Mutations at the interface of an antibody Fv and an Aspergillus CSD domain-containing protein

The starting design is an antibody Fv that sits mainly against the loops of its target, a CSD domain-containing protein from Aspergillus.

Target sequence: MPQGVVVFFDPQGYGVISQDSSEQKFPFYGTDIVVGEDEEPSFPHPTTKVQFEVEEQDGQKLAVKIKFIN

Starting design: VH: EVKLEESGGGLVQPGGSMKLSCVASRFTFSKHYMNWVRQSPEKGLEWVAQIRDKSKNYATHYAESVKGRFTISRDDSKSSVYLQMNNLRAEDTGIYYCTGGYFQNWGQGTLVTVSA VL: DIVMTQAAPSVPVTPGESVSISCRSSKSLLRNDGYSDLYWFLQRPGQSPQLLIYRASLRYSGVPDRFSGSGSGTAFTLRISRVEAEDVGVYYCMQNLEKPYTFGAGTKLELK

Structure prediction before any mutation:
Amino acid sequence: MPQGVVVFFDPQGYGVISQDSSEQKFPFYGTDIVVGEDEEPSFPHPTTKVQFEVEEQDGQKLAVKIKFIN
Amino acid sequence: EVKLEESGGGLVQPGGSMKLSCVASRFTFSKHYMNWVRQSPEKGLEWVAQIRDKSKNYATHYAESVKGRFTISRDDSKSSVYLQMNNLRAEDTGIYYCTGGYFQNWGQGTLVTVSA
Amino acid sequence: DIVMTQAAPSVPVTPGESVSISCRSSKSLLRNDGYSDLYWFLQRPGQSPQLLIYRASLRYSGVPDRFSGSGSGTAFTLRISRVEAEDVGVYYCMQNLEKPYTFGAGTKLELK
């Protein structure tokens, strides 16, 4: 699974992840962060380390199924 | 630039019902959780309810004081979130705001007055 | 429920001076990523609340850099340098670590 860091996340609900090995950038929505039913959404900040998948939606590659890692 | 606009408030008797609406513009509404927060002089700001997005099966959560009486819902095609309020009590009086999932945007509020 | 305490109900300030507003939580707001789930809002007279600071220290888009947040865990401070007339209003802290999300009672900033 790709890993990277959050470059920024705007409280408007979207952000960008930079993949560690390639530095390729992937936009993401906050709602694509994986949370359990009773978990509060984690608020990503710059440098938050993440694991993610890439999906193509409307011709754009997005980071999805985003999981915070230490 | 994001706009949230609440409506549907007014005067209602105890035990009555009322439905609030909030229309969002200028953002991708379907990709956001939405909240209702109310404000009164006696209790200050109180979170009331949340509805999550489609990827979370539109899960809903409520403050204990409103469980069983209030229902939050949304219609993504109309960029709208709603609060159905039943069995209203005097302590439900206040200004009701809709807000984004990160509380980044707030509407102007709609006043609900529960009084005999 | 997490109780949010703002001990000062009001703070007088002279324009151009700096001021600090305190907030404490009854439980640590620290997440395992090293940030605390603490938010600051300003409610100007006759307006709805507006977000200033999120995650204790991150400035929301468009907020002047004279606003800064600090603290971690259970104790937090909002600092306003070079206070201007437009900064008048009530400042609220809030936590969203767990439901129910809870707010402080507010601290009113007044020009003297």
């Amino acid at each position: 699974m790709p890993q990277g860091v959050v470059v920024f996340f705007d409280p408007q609900g979207y952000g960008v992840i930079s993949q560690d090995s390639s530095e390729q950038k992937f936009p993401f929505y906050g709602t694509d962060i994986v949370v359990g039913e009773d978990e509060e959404p984690s608020f990503p900040h710059p440098t938050t380390k993440v694991q993610f998948e890439v999906e193509e939606q409307d011709g754009q590659k997005l980071a999805v199924k985003i999981k915070f890692i230490n | 630039e994001v706009k949230l606009e609440e409506s549907g408030g007014g005067l209602v008797q105890p035990g009555g019902s009322m439905k609030l609406s909030c229309v969002a513009s200028r953002f991708t509404f379907s990709k956001h959780y939405m909240n209702w927060v109310r404000q009164s002089p006696e209790k200050g700001l109180e979170w009331v309810a949340q509805i999550r997005d489609k990827s979370k099966n539109y899960a809903t959560h409520y403050a204990e004081s409103v469980k069983g009486r209030f229902t939050i819902s949304r219609d993504d095609s109309k960029s709208s979130v709603y609060l159905q309020m039943n069995n209203l009590r005097a302590e439900d009086t206040g200004i009701y705001y809709c807000t984004g999932g990160y509380f980044q945007n707030w509407g102007q509020g709609t006043l609900v007055t529960v009084s005999a | 429920d997490i109780v949010m305490t703002q001990a000062a109900p009001s703070v007088p300030v002279t324009p151009g001076e700096s001021v600090s507003i305190s907030c404490r939580s009854s439980k640590s707001l620290l997440r395992n990523d090293g940030y605390s789930d603490l938010y600051w809002f300003l409610q100007r007279p006759g307006q709805s609340p507006q977000l200033l600071i999120y995650r204790a220290s991150l400035r929301y888009s468009g907020v002047p850099d004279r606003f800064s947040g600090s603290g971690s865990g259970t104790a937090f401070t909002l600092r306003i340098s070079r206070v201007e007339a437009e900064d008048v209003g009530v400042y609220y802290c809030m936590q969203n670590l767990e439901k129910p999300y809870t707010f402080g009672a507010g601290t009113k900033l007044e020009l003297k």

Numbering is sequential along each chain, not by an antibody scheme. All structures, and all judgements of whether a mutation strengthens, weakens or preserves binding, are computed rather than measured.

Target F9, P11 and F43 form a hydrophobic patch, covered by heavy-chain Y102 and Q104 and light-chain Y54, R55 and Y60. Along the target's acidic loop, heavy-chain R52 hydrogen-bonds to the E39 backbone, while light-chain K99 and Y101 hold E40. Heavy-chain K31, Y33, D53 and K56 surround target T31, in a short helix. This design is the first reference, the running best on which each trial is built and against which it is compared.

1. Heavy-chain Y102→H + light-chain Y54→H is predicted to be harmful. In the reference, Y102 in CDR-H3 rests on target F9 and F43, and framework Y54 on target P11 and F43. The variant cannot be placed reliably, but smaller, more polar histidines may suit this patch poorly.

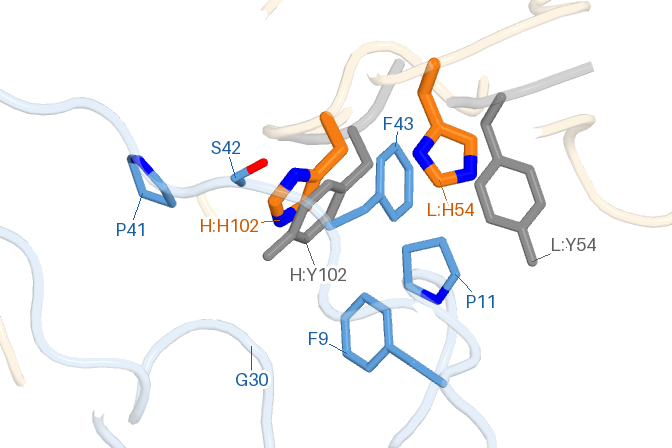
Heavy-chain Y102→H + light-chain Y54→H near target F9, P11 and F43, with old side chains gray, new ones orange and target residues blue. In every panel, a dashed line is a polar contact in that particular model; the text counts only contacts that most of the models share.

2. For heavy-chain Y33→T + Q104→L, the predicted effect is negative. Y33 in CDR-H1 lies against target T31 and P41, while Q104 in CDR-H3 touches target P11 and Q12 and hydrogen-bonds to the P11 backbone. The new contacts are uncertain; either threonine's short reach or leucine's lack of a polar group could be responsible.

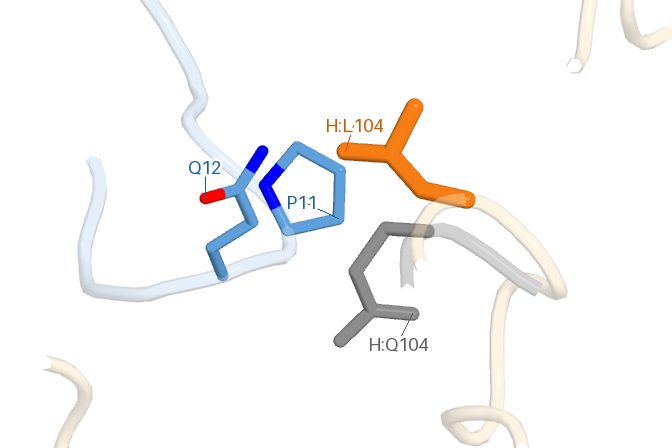
Heavy-chain Q104→L beside target P11 and Q12.

3. Heavy-chain Y102→F reduces predicted binding. Phenylalanine keeps the ring that meets target F9 and F43 and drops only the hydroxyl. This suggests that the hydroxyl matters, although the reference contacts show no partner for it and the variant has no dependable pose.

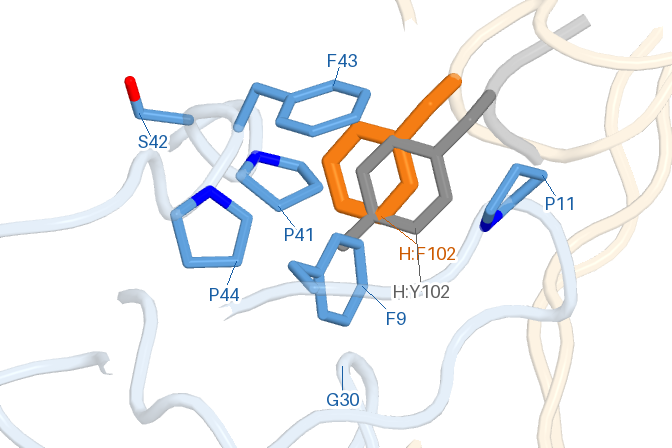
Heavy-chain Y102→F near target F9, P11 and F43.

4. With heavy-chain R52→E, predicted binding is reduced. This CDR-H2 arginine donates a hydrogen bond to the backbone of target E39. Where the glutamate sits is unresolved, but it cannot act as that donor and is probably repelled by the acidic loop.

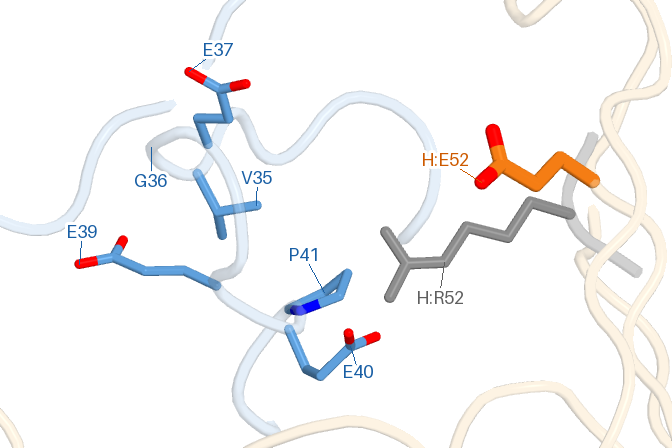
Heavy-chain R52→E near target E37, E39 and E40.

5. Heavy-chain A59→N + light-chain Y60→P is predicted to be helpful. In CDR-H2, N59 grazes target E37, where alanine makes no lasting contact. In CDR-L2, P60 keeps the tyrosine's packing on target P11 but gives up its hydrogen bond to Q12. Elsewhere, heavy-chain T28 gains packing and a hydrogen bond with target Y29, and heavy-chain K31 a salt bridge with target D32. Heavy-chain Q104 loses its bond to target P11, and light-chain R31 leaves target S42. The benefit may come from this resettling, and neither mutation can be credited alone. Both enter the reference.

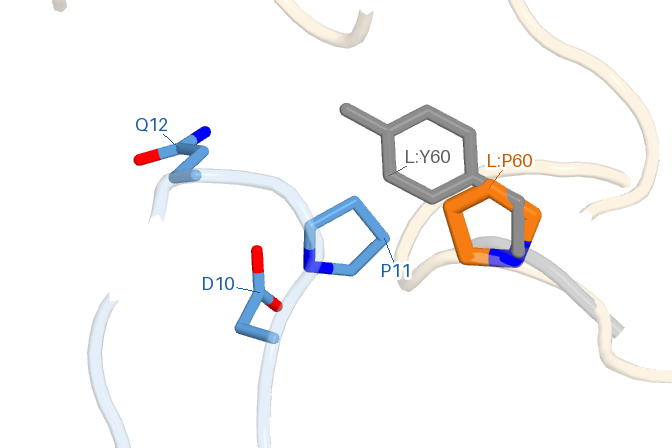
Light-chain Y60→P beside target D10, P11 and Q12.

6. The predicted effect of heavy-chain R52→Q is negative. Arginine now bonds to the backbone of target E37 and E39, whereas glutamine holds no steady contact. Light-chain R31 also loses a backbone bond to target E40, and light-chain K99 its packing there. A neutral donor seems insufficient, so arginine's reach and charge probably both count.

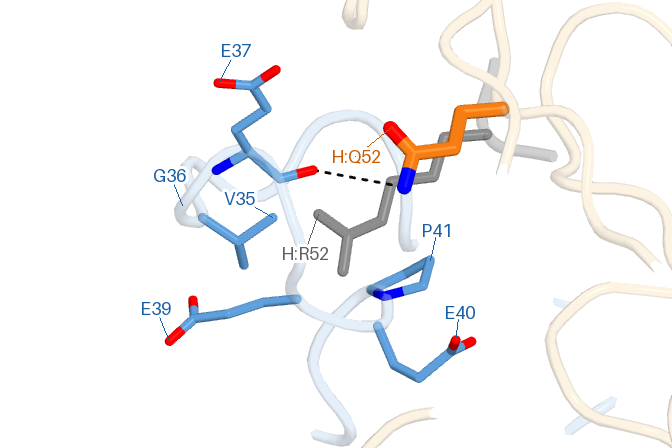
Heavy-chain R52→Q near target G36, E37, E39 and E40.

7. Heavy-chain Y102→S + light-chain L97→Y is predicted to be very harmful. In this reference Y102 spans target F9, P11, G13 and F43, while L97 in CDR-L3 only brushes target E40. No reliable structure emerges. Serine likely leaves much of the patch uncovered, though added bulk at light-chain 97 may contribute.

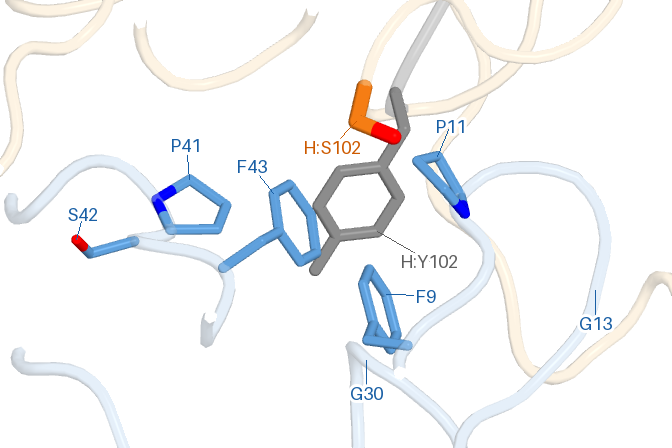
Heavy-chain Y102→S near target F9, P11, G13 and F43.

8. Heavy-chain R52→E + light-chain R55→Y greatly reduces predicted binding. Besides the arginine at the acidic loop, this removes one in CDR-L2 that lies against target F43 and bonds to its backbone. The variant's pose is uncertain. R52→E is already unfavorable alone in trial 4, so the part played by R55→Y is unknown.

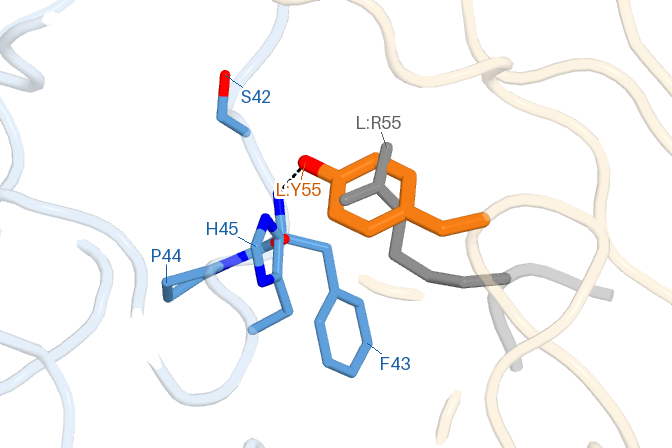
Light-chain R55→Y beside target S42, F43, P44 and H45.

9. For heavy-chain Y102→D + light-chain K99→N, the predicted effect is strongly negative. The new contacts cannot be established, but chemistry suggests a cost at each site. Aspartate brings charge to the hydrophobic patch, and neutral asparagine in CDR-L3 cannot keep the lysine's salt bridge with target E40.

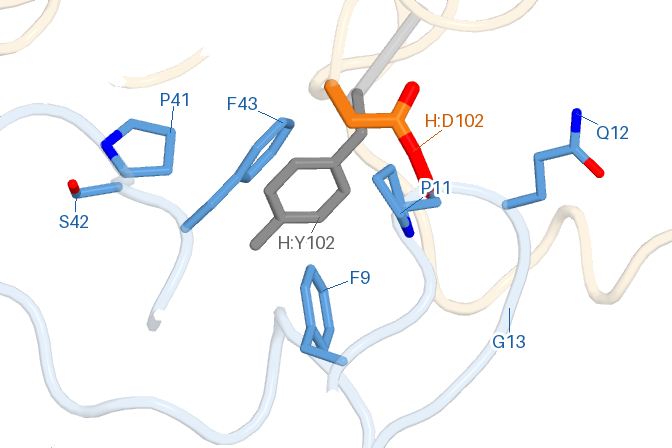
Heavy-chain Y102→D near target F9, P11, G13 and F43.

10. With light-chain Y54→L, predicted binding is greatly improved. Leucine touches target P11 and F43 just as tyrosine does. New hydrogen bonds join heavy-chain H61 to the target E37 backbone, heavy-chain N105 to target Q12, and light-chain R55 to target H45 instead of the F43 backbone. Heavy-chain Y33 loses its packing on target P41, as does light-chain L51 on target P11. A smaller hydrophobic side chain plausibly covers the patch while letting the Fv seat better. This variant becomes the reference.

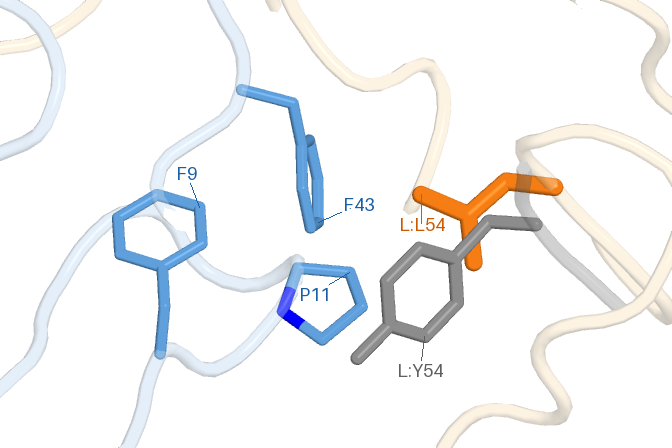
Light-chain Y54→L beside target F9, P11 and F43.

11. Heavy-chain Y102→L is predicted to be very harmful. The tyrosine lies across target F9, P11, G13 and F43, and the leucine variant cannot be positioned with confidence. Hydrophobicity alone appears inadequate here, even though the same substitution is favored at light-chain 54 on the same patch.

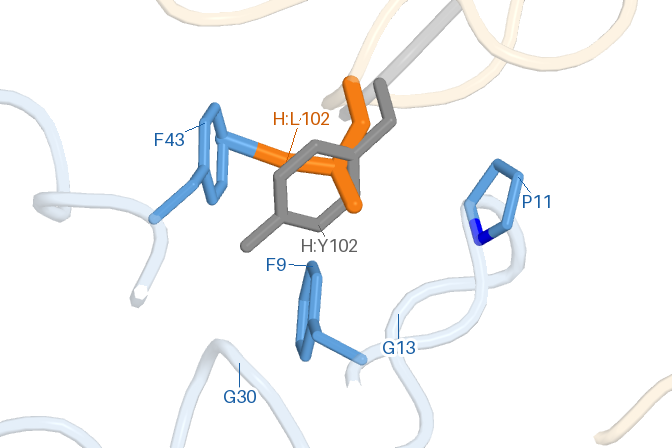
Heavy-chain Y102→L near target F9, P11, G13 and F43.

12. Heavy-chain Y102→M + light-chain L54→W has a strongly negative predicted effect. Methionine keeps target F9, P11 and F43 but misses G13, while tryptophan adds F9 to leucine's contacts. Heavy-chain Y33 regains target P41, and heavy-chain Q104 forms bonds to target P11 and Q12. However, heavy-chain H32, R52 and S55 lose bonds to the target backbone at Q12, G36 and T31, respectively. The patch stays covered, but perhaps in a shape that displaces the polar contacts around it.

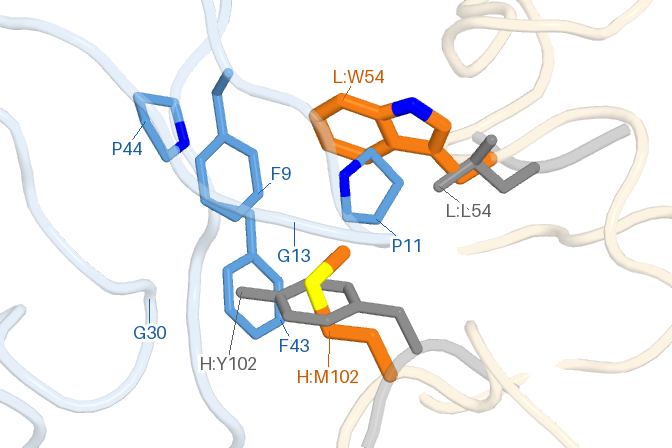
Heavy-chain Y102→M + light-chain L54→W near target F9, P11, G13 and F43.

13. After heavy-chain D53→P + Y102→F, predicted binding is sharply reduced. D53 rests against target T31 in the reference, and the variant's contacts are unresolved. Proline may distort CDR-H2, adding to the cost of removing the tyrosine hydroxyl seen in trial 3.

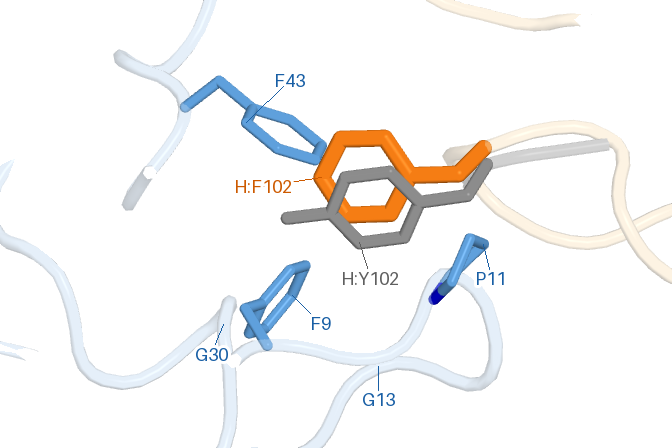
Heavy-chain Y102→F, with the variant laid onto the reference pose, near target F9, P11, G13 and F43.

14. Heavy-chain R52→N + D53→T is predicted to be very harmful. R52 here bonds to the backbone of target G36, E37 and E39, and D53 touches target T31. Although there is no trustworthy pose, asparagine probably falls short of the loop, as glutamine seems to. The threonine's share cannot be separated.

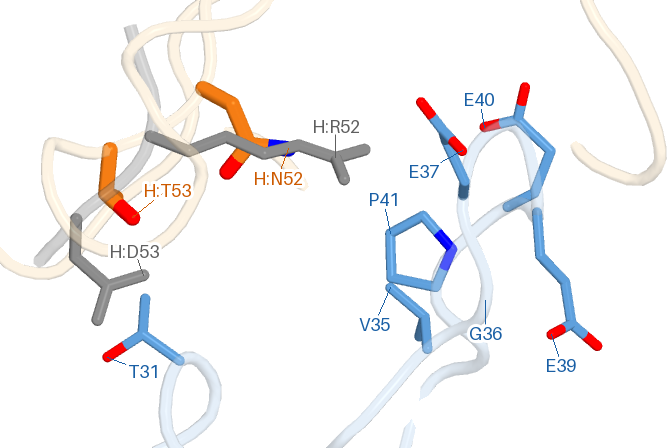
Heavy-chain R52→N + D53→T near target T31, G36, E37 and E39.

15. For heavy-chain F27→L + K56→N, the predicted effect is positive. L27 in CDR-H1 lightly touches target Q12, where phenylalanine has no stable contact. N56 in CDR-H2 keeps the bond to the target T31 backbone but gives up lysine's bond to the I33 backbone and its packing on V35. Heavy-chain Y33 recovers its packing on target P41. These contacts do not clearly explain the gain or assign it to either mutation. Both join the reference.

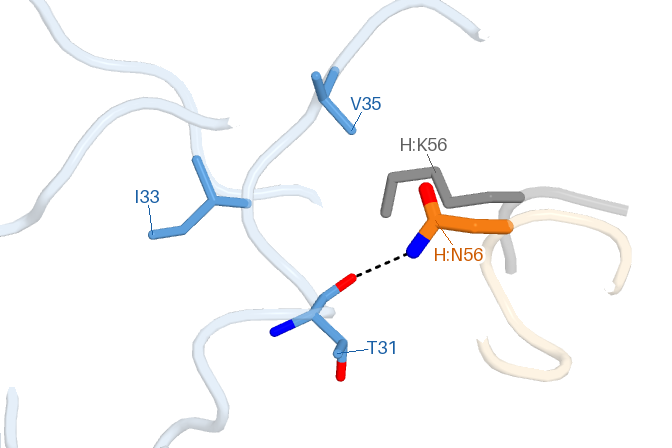
Heavy-chain K56→N beside target T31, I33 and V35.

16. Heavy-chain Y102→S + Q104→N greatly reduces predicted binding. Serine touches target P11 and bonds to its backbone but abandons F9, G13 and F43. N104 keeps target P11 and loses Q12, as heavy-chain N105 loses its bond to that same Q12. Heavy-chain D53 gains a bond to target T31, light-chain R55 one to the target F43 backbone, and light-chain R31 packing on target E40. These additions apparently cannot repay the losses at the patch and at Q12.

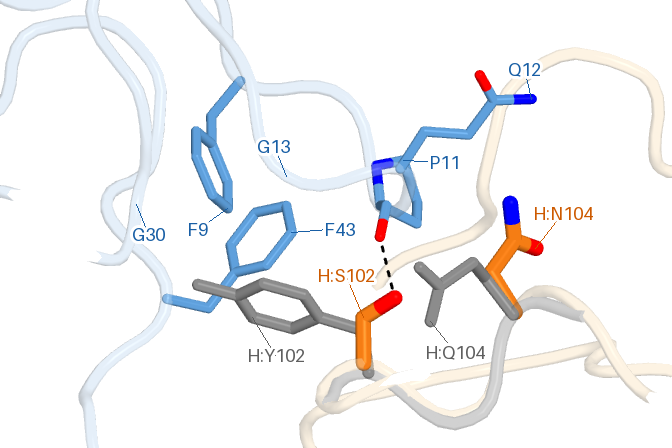
Heavy-chain Y102→S + Q104→N near target F9, P11, Q12 and F43.

The best design is the reference from trial 15, carrying heavy-chain F27→L + K56→N + A59→N and light-chain Y54→L + Y60→P. Its predicted binding is greatly improved over the start, and its interface is modelled with confidence.

Final design: VH: EVKLEESGGGLVQPGGSMKLSCVASRLTFSKHYMNWVRQSPEKGLEWVAQIRDKSNNYNTHYAESVKGRFTISRDDSKSSVYLQMNNLRAEDTGIYYCTGGYFQNWGQGTLVTVSA VL: DIVMTQAAPSVPVTPGESVSISCRSSKSLLRNDGYSDLYWFLQRPGQSPQLLILRASLRPSGVPDRFSGSGSGTAFTLRISRVEAEDVGVYYCMQNLEKPYTFGAGTKLELK

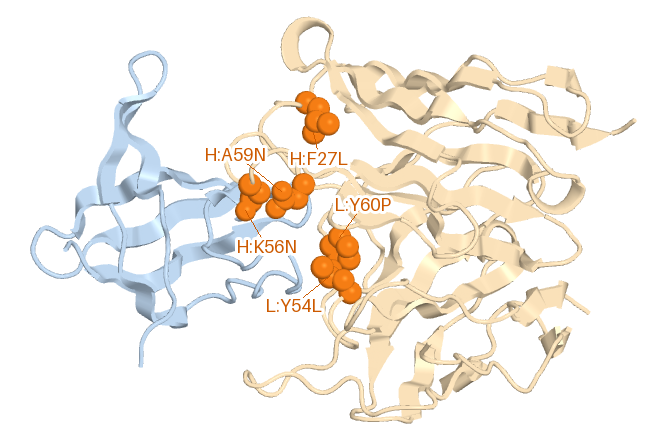
The final complex, with the target pale blue, the binder pale orange and side chains that differ from the start as orange spheres.

At the target's F9, P11 and F43 patch, the predictions favor tyrosine at heavy-chain 102: every variant replacing it fares worse, including phenylalanine and leucine tested alone. Beside it they favor leucine over tyrosine at light-chain 54, the only gain traced to a single mutation. At the acidic loop they favor arginine at heavy-chain 52, a long, positive donor to the target backbone.

Supporting contacts come from light-chain K99 and Y101 at target E40, light-chain R55 at target F43, heavy-chain Q104 and N105 at target Q12, and heavy-chain K31 and Y33 at the target helix, though none is tested alone. Light-chain P60 and heavy-chain L27, N56 and N59 are favored only as members of pairs. The predictions argue against shrinking or charging heavy-chain 102, neutralizing or reversing heavy-chain 52 and, less certainly, placing a bulky ring at light-chain 54.